The target is an HPt domain-containing protein from Paracoccaceae.

Target sequence: MAAITRLEPSESIAVDCSAVATLFRTHGSLLAEDVLMGHVEQITDRIAALDAAIGTPGCAPIAETARMLSGLATEIGLTSLAHTLTAVAQAETAGNHAAVPALWNRVKRIGDLSLVRLWDMPQLRM

Starting nanobody (VHH), numbered sequentially along the chain: QVQLQESGGGLVQPGGSLRLSCAASGSVSRFNIMGWYRQTPGNQRELVATIRTLGYKEYADSLKGRFTISRENAENTVYLQMNSLKPEDTAIYYCKYTQLPPRSGEYEYWGQGTQVTVSS

The two are predicted to dock like this:
């Protein structure tokens, strides 16, 4: 069995501008910002809770939570974050527990960098 | 309007360990970057480590492996675990807080610093 070596693209973090634009058309600027921030808060709170559980072996439904968070990230256009959360869920479901910690560190990095991209969007510029 | 309370510095022998902490209070934003910088006399402050809201960490290359940054978001507190300390780690260690998103006005805050002295 070959050791797993993954070449990750060093591409910029992707945010789906269409999803963000749709949110703003649906709600208007002020309410859309509030809705988007609510999603971000739920994603960040749940990542923080799961982070504690990953550090405590055997504690949590990692795959189910990661899938739910991937759905939330998709709804607000955080495409790279959603993809990485899906990879966590897939690794956990496949029993590839050795891959989960590295993938989880990528979730945290991509999540934090996705917020940078989100704050830079025209609809949210301050 | 953000206040930073640093603690954990002191005198330690080479090879020893210290744990610094920094608690942020006041108008603390939900999204922020917290971290540690250090300064020796006559030199600029240099990065030691930062940690973002979701736990993304960055370290100065020379310190990776010996120092570990962590945070407790519920308490707005950041920690720096410093192991295998060397005399060249002697410096004043400053906590830094950066508000996100950046706003016009003050969005970066510094603590008063805590002295770490590693003496043989």
């Amino acid at each position: 069995m070959a050791a797993i070596t993954r070449l990750e693209p060093s591409e910029s973090i992707a945010v789906d501008c269409s999803a963000v634009a749709t949110l703003f058309r649906t709600h208007g600027s002020l309410l859309a910002e509030d809705v988007l921030m609510g999603h971000v808060e739920q994603i960040t709170d749940r990542i923080a809770a799961l982070d504690a559980a990953i550090g405590t072996p055997g504690c949590a439904p990692i795959a189910e939570t990661a899938r739910m968070l991937s759905g939330l990230a998709t709804e607000i256009g955080l495409t790279s974050l959603a993809h990485t959360l899906t990879a966590v869920a897939q690794a956990e479901t496949a029993g590839n527990h050795a891959a989960v910690p590295a993938l989880w560190n990528r979730v945290k990095r991509i999540g934090d960098l996705s917020l940078v991209r989100l704050w830079d969007m025209p609809q949210l510029r301050m | 309007q953000v206040q930073l309370q640093e603690s954990g510095g002191g005198l330690v022998q080479p090879g020893g360990s210290l744990r610094l902490s920094c608690a942020a209070s006041g108008s603390v934003s939900r999204f922020n970057i917290m971290g540690w910088y250090r300064q020796t006399p006559g030199n600029q402050r240099e990065l030691v480590a930062t940690i973002r809201t979701l736990g993304y960490k960055e370290y100065a290359d020379s310190l990776k492996g010996r120092f570990t940054i962590s945070r407790e978001n519920a308490e707005n507190t950041v920690y720096l675990q410093m192991n295998s300390l060397k005399p060249e780690d002697t410096a004043i260690y400053y906590c830094k807080y950066t508000q996100l998103p950046p706003r016009s006005g003050e969005y970066e805050y510094w603590g008063q610093g805590t002295q770490v002295t590693v003496s043989s």

All structures here were computed, as was every verdict on whether a mutation strengthened, weakened or maintained binding; nothing was measured.

The first design introduced R30Y into CDR1, and the modelled interface deteriorated relative to the reference, the best design so far, which was then the starting nanobody. The binder's Arg30 had formed a salt bridge with target Asp45, while lying against Glu41 and hydrogen bonding to its backbone. With tyrosine there, the nanobody could not be placed reliably. A neutral ring probably made a poor substitute for a flexible, positive side chain on this acidic patch.

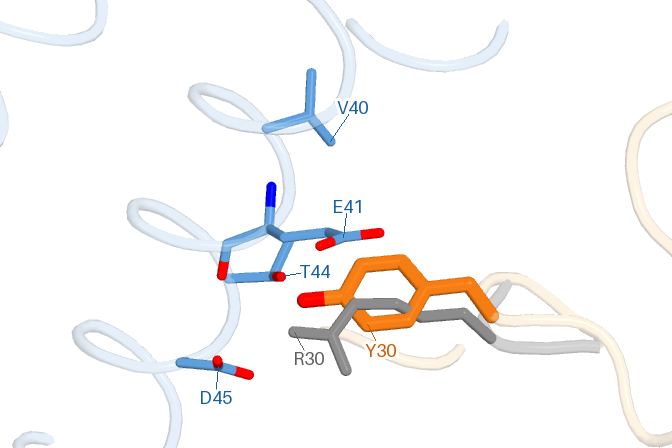
R30Y overlaid on the reference pose near target Glu41, Thr44 and Asp45, with the old side chain gray, the new one orange and target residues blue. In every panel, a dashed line is a polar contact in that particular model; some don't hold up in repeat predictions, and the text doesn't count them.

R52T in CDR2 was paired with P101Q in CDR3, and the modelled interface deteriorated. In the reference, binder Arg52 rested against target Asp112, and Pro101 against target Trp119. The variant had no dependable binding mode. Threonine may have been too short to cover the same surface, or glutamine too polar for the tryptophan, but the two effects could not be separated.

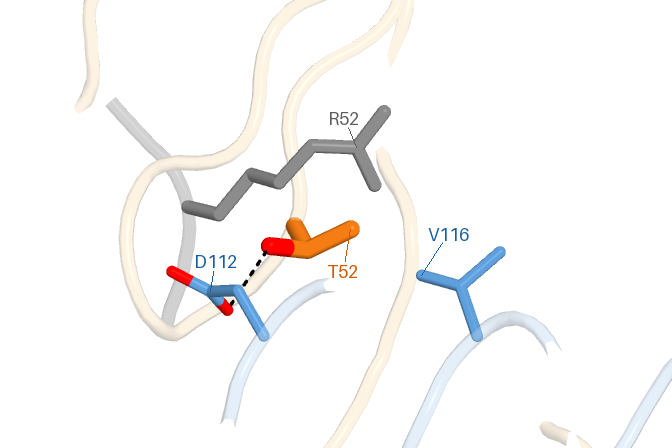
R52T beside target Asp112 and Val116.

With T53G and G55R, both in CDR2, the modelled interface deteriorated sharply. Binder Thr53 and Gly55 belonged to a stretch, running from 53 to 56, whose backbone hydrogen bonded to target Asp112. The variant's position on the target was uncertain. Backbone bonds depend on the shape of a loop, and adding a glycine at one position while removing it from another plausibly altered that shape.

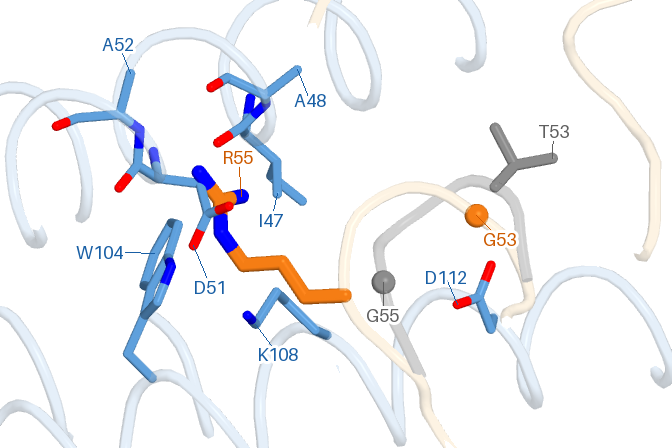
T53G and G55R overlaid on the reference pose, with target Asp51, Trp104, Lys108 and Asp112.

The modelled interface deteriorated when the same positions received T53L and G55P. No trustworthy pose emerged to replace the one in which both residues bonded to target Asp112. Proline lacks a backbone NH and restricts how a chain can turn, so it was a likely poor fit beside a carboxylate, although the leucine may also have contributed.

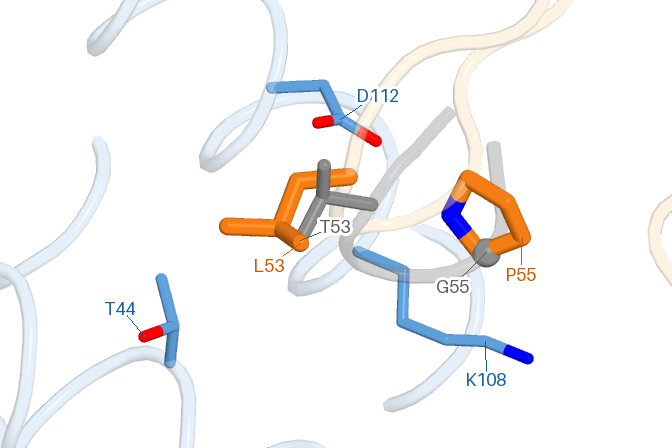
T53L and G55P near target Thr44, Lys108 and Asp112.

G55Y was tested alone, and the modelled interface deteriorated. Binder Gly55 had held target Asp112 through its backbone, whereas the tyrosine variant could not be docked with any certainty. This design isolated position 55, and suggested that the turn needed either the backbone freedom of glycine or the space left by its lack of a side chain.

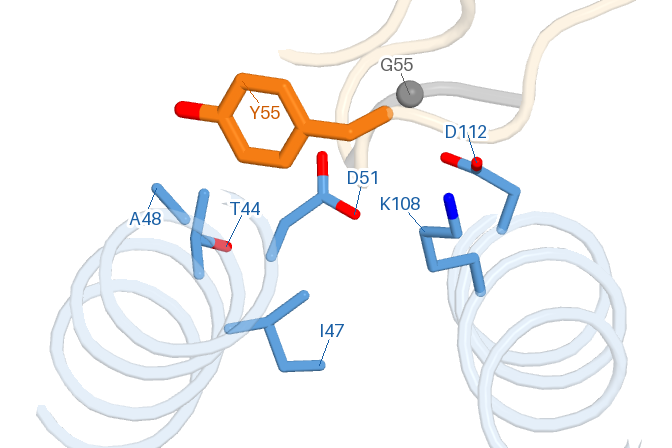
G55Y with target Ile47, Asp51, Lys108 and Asp112.

R30E reversed a charge in CDR1, and the modelled interface deteriorated severely. Where the binder's arginine had paired with target Asp45 and touched Glu41, the glutamate variant gave no reliable pose. An acid facing these acids would be expected to repel them, which could explain why it fared worse than the neutral tyrosine. The starting nanobody remained the reference.

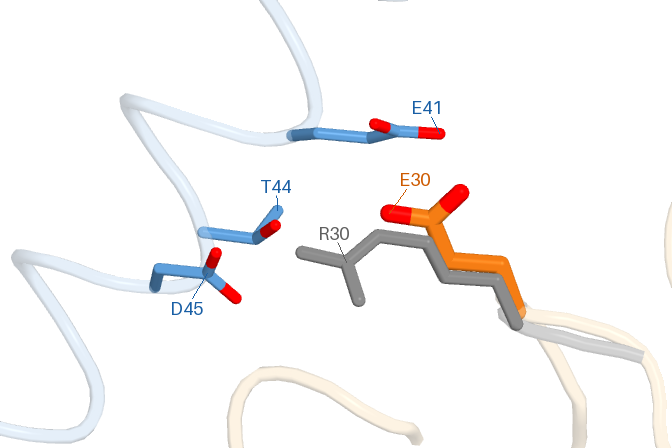
R30E overlaid on the reference pose, facing target Glu41, Thr44 and Asp45.

The next design carried P101L in CDR3, and the modelled interface improved. Binder Pro101 had lain against target Trp119, yet the leucine made no consistent contact with the target. Instead the pose shifted, and the neighboring Pro102 took over on Trp119. Binder Arg103 gained a salt bridge with target Glu33 and a backbone-to-backbone hydrogen bond with target Leu124. The benefit therefore seemed indirect: replacing a rigid proline with leucine may have let the loop settle differently. This design became the reference.

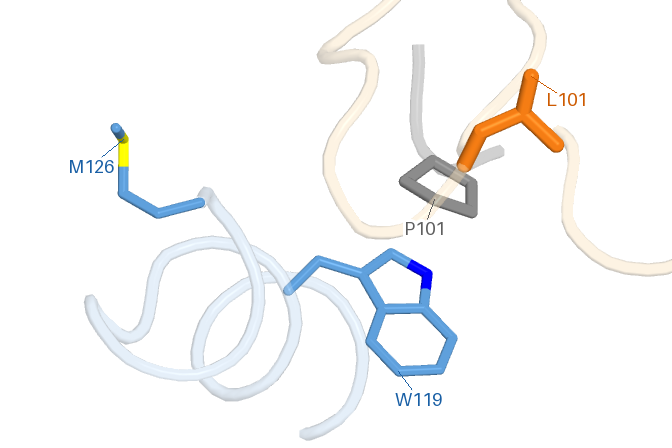
P101L near target Trp119 and Met126.

Combining F31I in CDR1 with E106R in CDR3 improved the modelled interface further. Binder Phe31 had covered a hydrophobic patch of target Met37, Val40, Leu115 and Trp119, and the smaller isoleucine retained only Leu115 and Trp119. Nearby, binder Arg30 gained packing against target Thr44, and Leu54 against target Leu115, so the smaller residue may have let its neighbors sit closer. Neither glutamate nor arginine at 106 touched the target consistently in this comparison. The contacts did not establish which mutation mattered, and both were carried into the new reference.

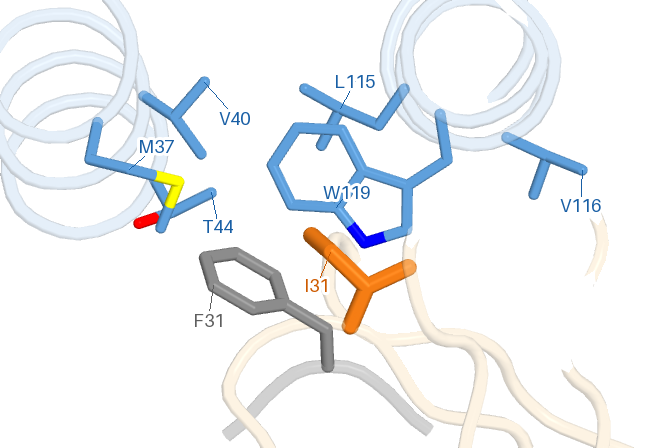
F31I among target Met37, Val40, Leu115 and Trp119.

R52Y in CDR2 and R103F in CDR3 came next, and the modelled interface improved. Binder Arg52 had touched only target Asp112, while tyrosine also reached Leu113 and Val116. Binder Arg103, which by then lay against target Arg125, gave way to a phenylalanine nestled among target Phe24, Glu33, Leu36 and Leu124, with a main-chain hydrogen bond to Leu124.

Elsewhere in CDR3, Leu100 gained packing on target Val116 and Trp119, and Pro102 on target Met37, although Arg30 in CDR1 lost its packing on Thr44. Both rings probably suited these largely nonpolar surfaces better than the arginines had, though their separate shares were unknown. The reference now took on both mutations.

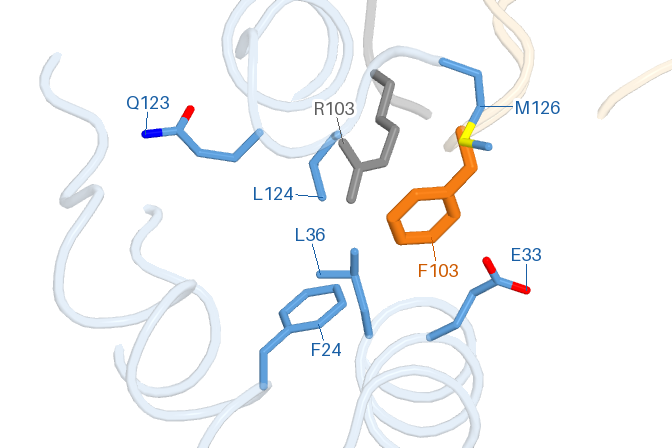
R103F with target Phe24, Glu33, Leu36 and Leu124, the earlier binder overlaid on the new pose.

For Y56G with Y59E, both in CDR2, the modelled interface deteriorated markedly. Binder Tyr56 had spread over target Arg109, Asp112 and Leu113; glycine kept only the backbone bond to Asp112. Binder Tyr59 had just grazed target Ala3, whereas Glu59 formed a backbone-to-backbone bond with target Thr5, to which binder Asp61 also hydrogen bonded. These additions near the target's N-terminus did not rescue the design. Loss of the ring at 56 was a likely cause, but it was not tested alone.

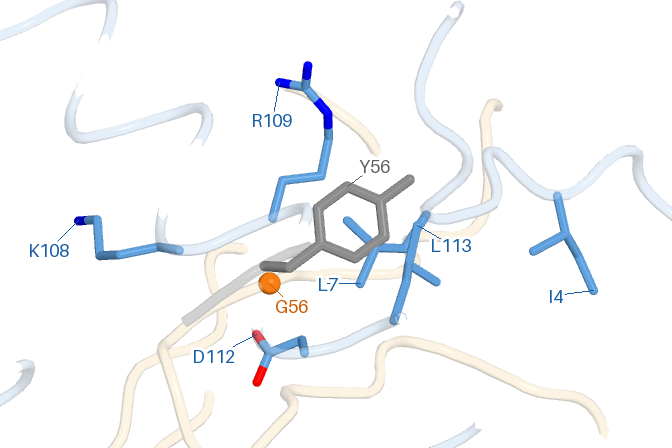
Y56G beside target Arg109, Asp112 and Leu113.

The single CDR2 mutation L54S made the modelled interface deteriorate greatly. Binder Leu54 had sat in a pocket between two target helices, lined by Thr44, Ile47, Lys108, Gly111 and Asp112, with its backbone bonded to Asp112. With serine, the binding mode became uncertain. A small, polar side chain would leave most of that pocket empty, suggesting that the leucine acted as a hydrophobic anchor.

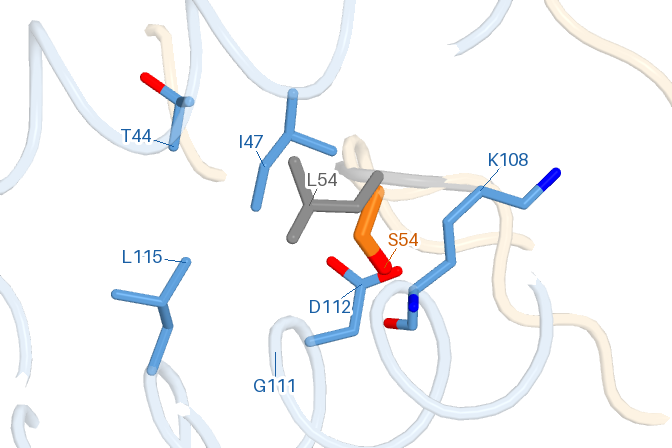
L54S overlaid on the reference pose, with target Thr44, Ile47, Lys108, Gly111 and Asp112.

Next door in CDR2, T53R was introduced, and the modelled interface deteriorated. The binder's arginine kept the backbone bond that threonine had made to target Asp112 and added a salt bridge with target Asp45, so the contacts did not explain the result. Perhaps the compact, branched threonine supported the turn better than other residues, which would also fit the earlier designs with glycine and leucine there.

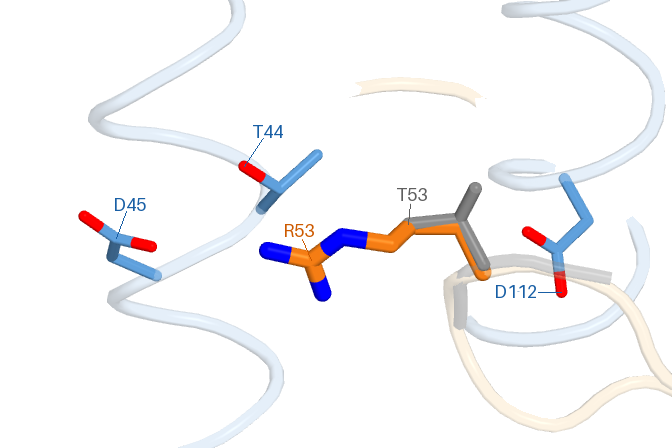
T53R near target Thr44, Asp45 and Asp112.

When L54F in CDR2 was joined by F103S in CDR3, the modelled interface deteriorated substantially. Binder Phe54 touched the same pocket residues as leucine and kept the bond to target Asp112. Binder Ser103, however, only brushed target Glu33, giving up the phenylalanine's packing on Phe24, Leu36 and Leu124 and the main-chain bond to Leu124.

The pose also shifted. Binder Leu100 left target Val116, and binder Arg30 lost its packing on Glu41 and a hydrogen bond to Thr44, against which it now merely packed. Removing the ring at 103 was the more visible loss, but extra bulk at 54 could also have displaced the nanobody.

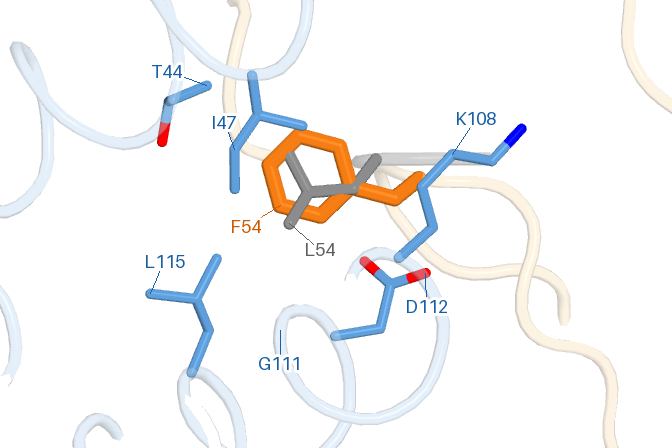
L54F among target Thr44, Ile47, Lys108, Gly111 and Asp112.

G55L in CDR2 with R106Y in CDR3 led the modelled interface to deteriorate steeply. Binder Leu55 preserved the backbone bond to target Asp112. In the current reference, Arg106 formed a salt bridge with target Asp120; tyrosine exchanged this for packing on target Val116 and a hydrogen bond to its backbone. The lost charge pair may have mattered, as may strain in the CDR2 turn, since every design that replaced Gly55 had fared worse.

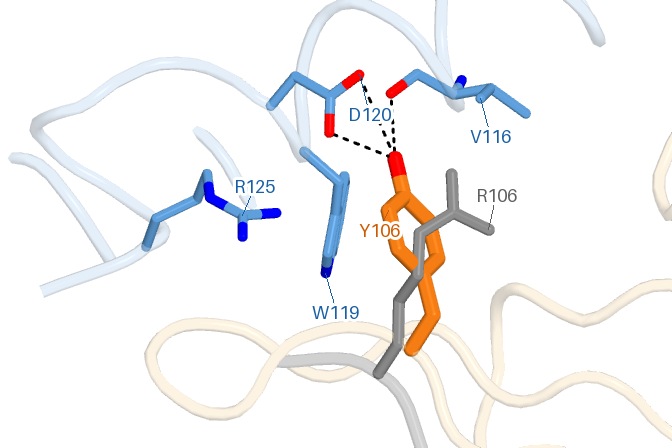
R106Y with target Val116, Trp119, Asp120 and Arg125.

With L54K in CDR2, the modelled interface deteriorated heavily. The binder's leucine had filled the pocket around target Ile47 and Gly111, and the lysine variant found no convincing placement. Lysine would bring a charge into that partly buried site, close to target Lys108. Together with the serine result, this suggested that the pocket needed a nonpolar occupant of adequate size.

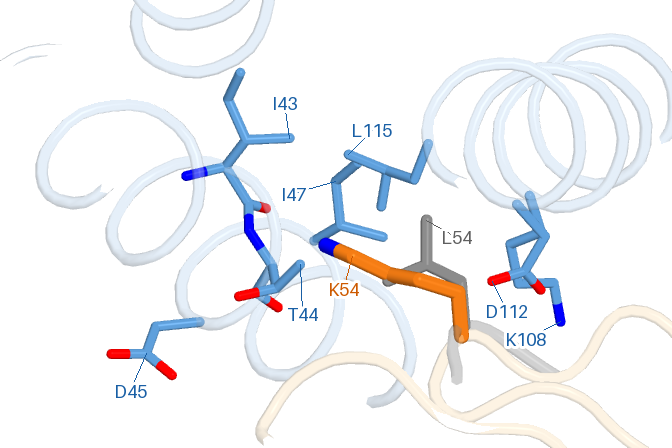
L54K overlaid on the reference pose, with target Thr44, Ile47, Lys108 and Asp112.

The best design overall carried F31I, R52Y, P101L, R103F and E106R. Its modelled interface was greatly improved over the start and was predicted with confidence.

Final sequence: QVQLQESGGGLVQPGGSLRLSCAASGSVSRINIMGWYRQTPGNQRELVATIYTLGYKEYADSLKGRFTISRENAENTVYLQMNSLKPEDTAIYYCKYTQLLPFSGRYEYWGQGTQVTVSS

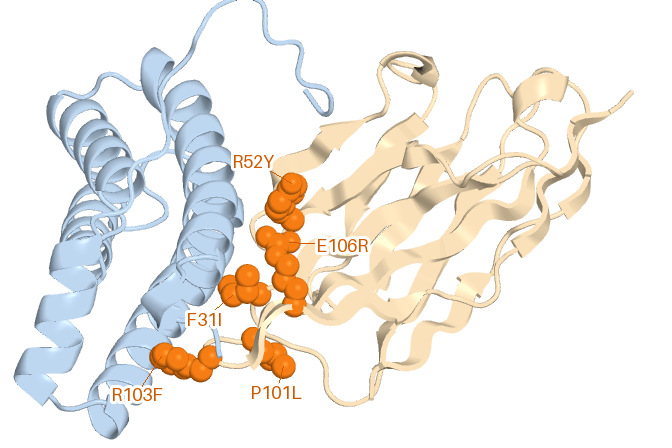
The whole final complex, with the target pale blue, the binder pale orange and side chains that differ from the start as orange spheres.

The predictions favored a binder whose CDR2 backbone, from 53 to 56, gripped target Asp112, with threonine at 53, glycine at 55 and Leu54 filling the pocket by target Thr44, Ile47 and Gly111. Tyrosines at 52 and 56 covered the adjoining surface around target Leu113. In CDR1, they favored a positive Arg30 facing target Glu41 and Asp45, and accommodated a nonpolar Ile31 against target Val40 and Leu115.

In CDR3, leucine was preferred to proline at 101, apparently for loop shape. The best design laid Leu100 and Pro102 on target Trp119, set an aromatic Phe103 among target Phe24, Leu36 and Leu124, and paired Arg106 with target Asp120.

The predictions argued against an acid or tyrosine at 30, a small polar or charged residue at 54, and replacing Thr53 or Gly55. Removing the rings at 56 and 103 also looked unfavorable, though each was tested only alongside another mutation.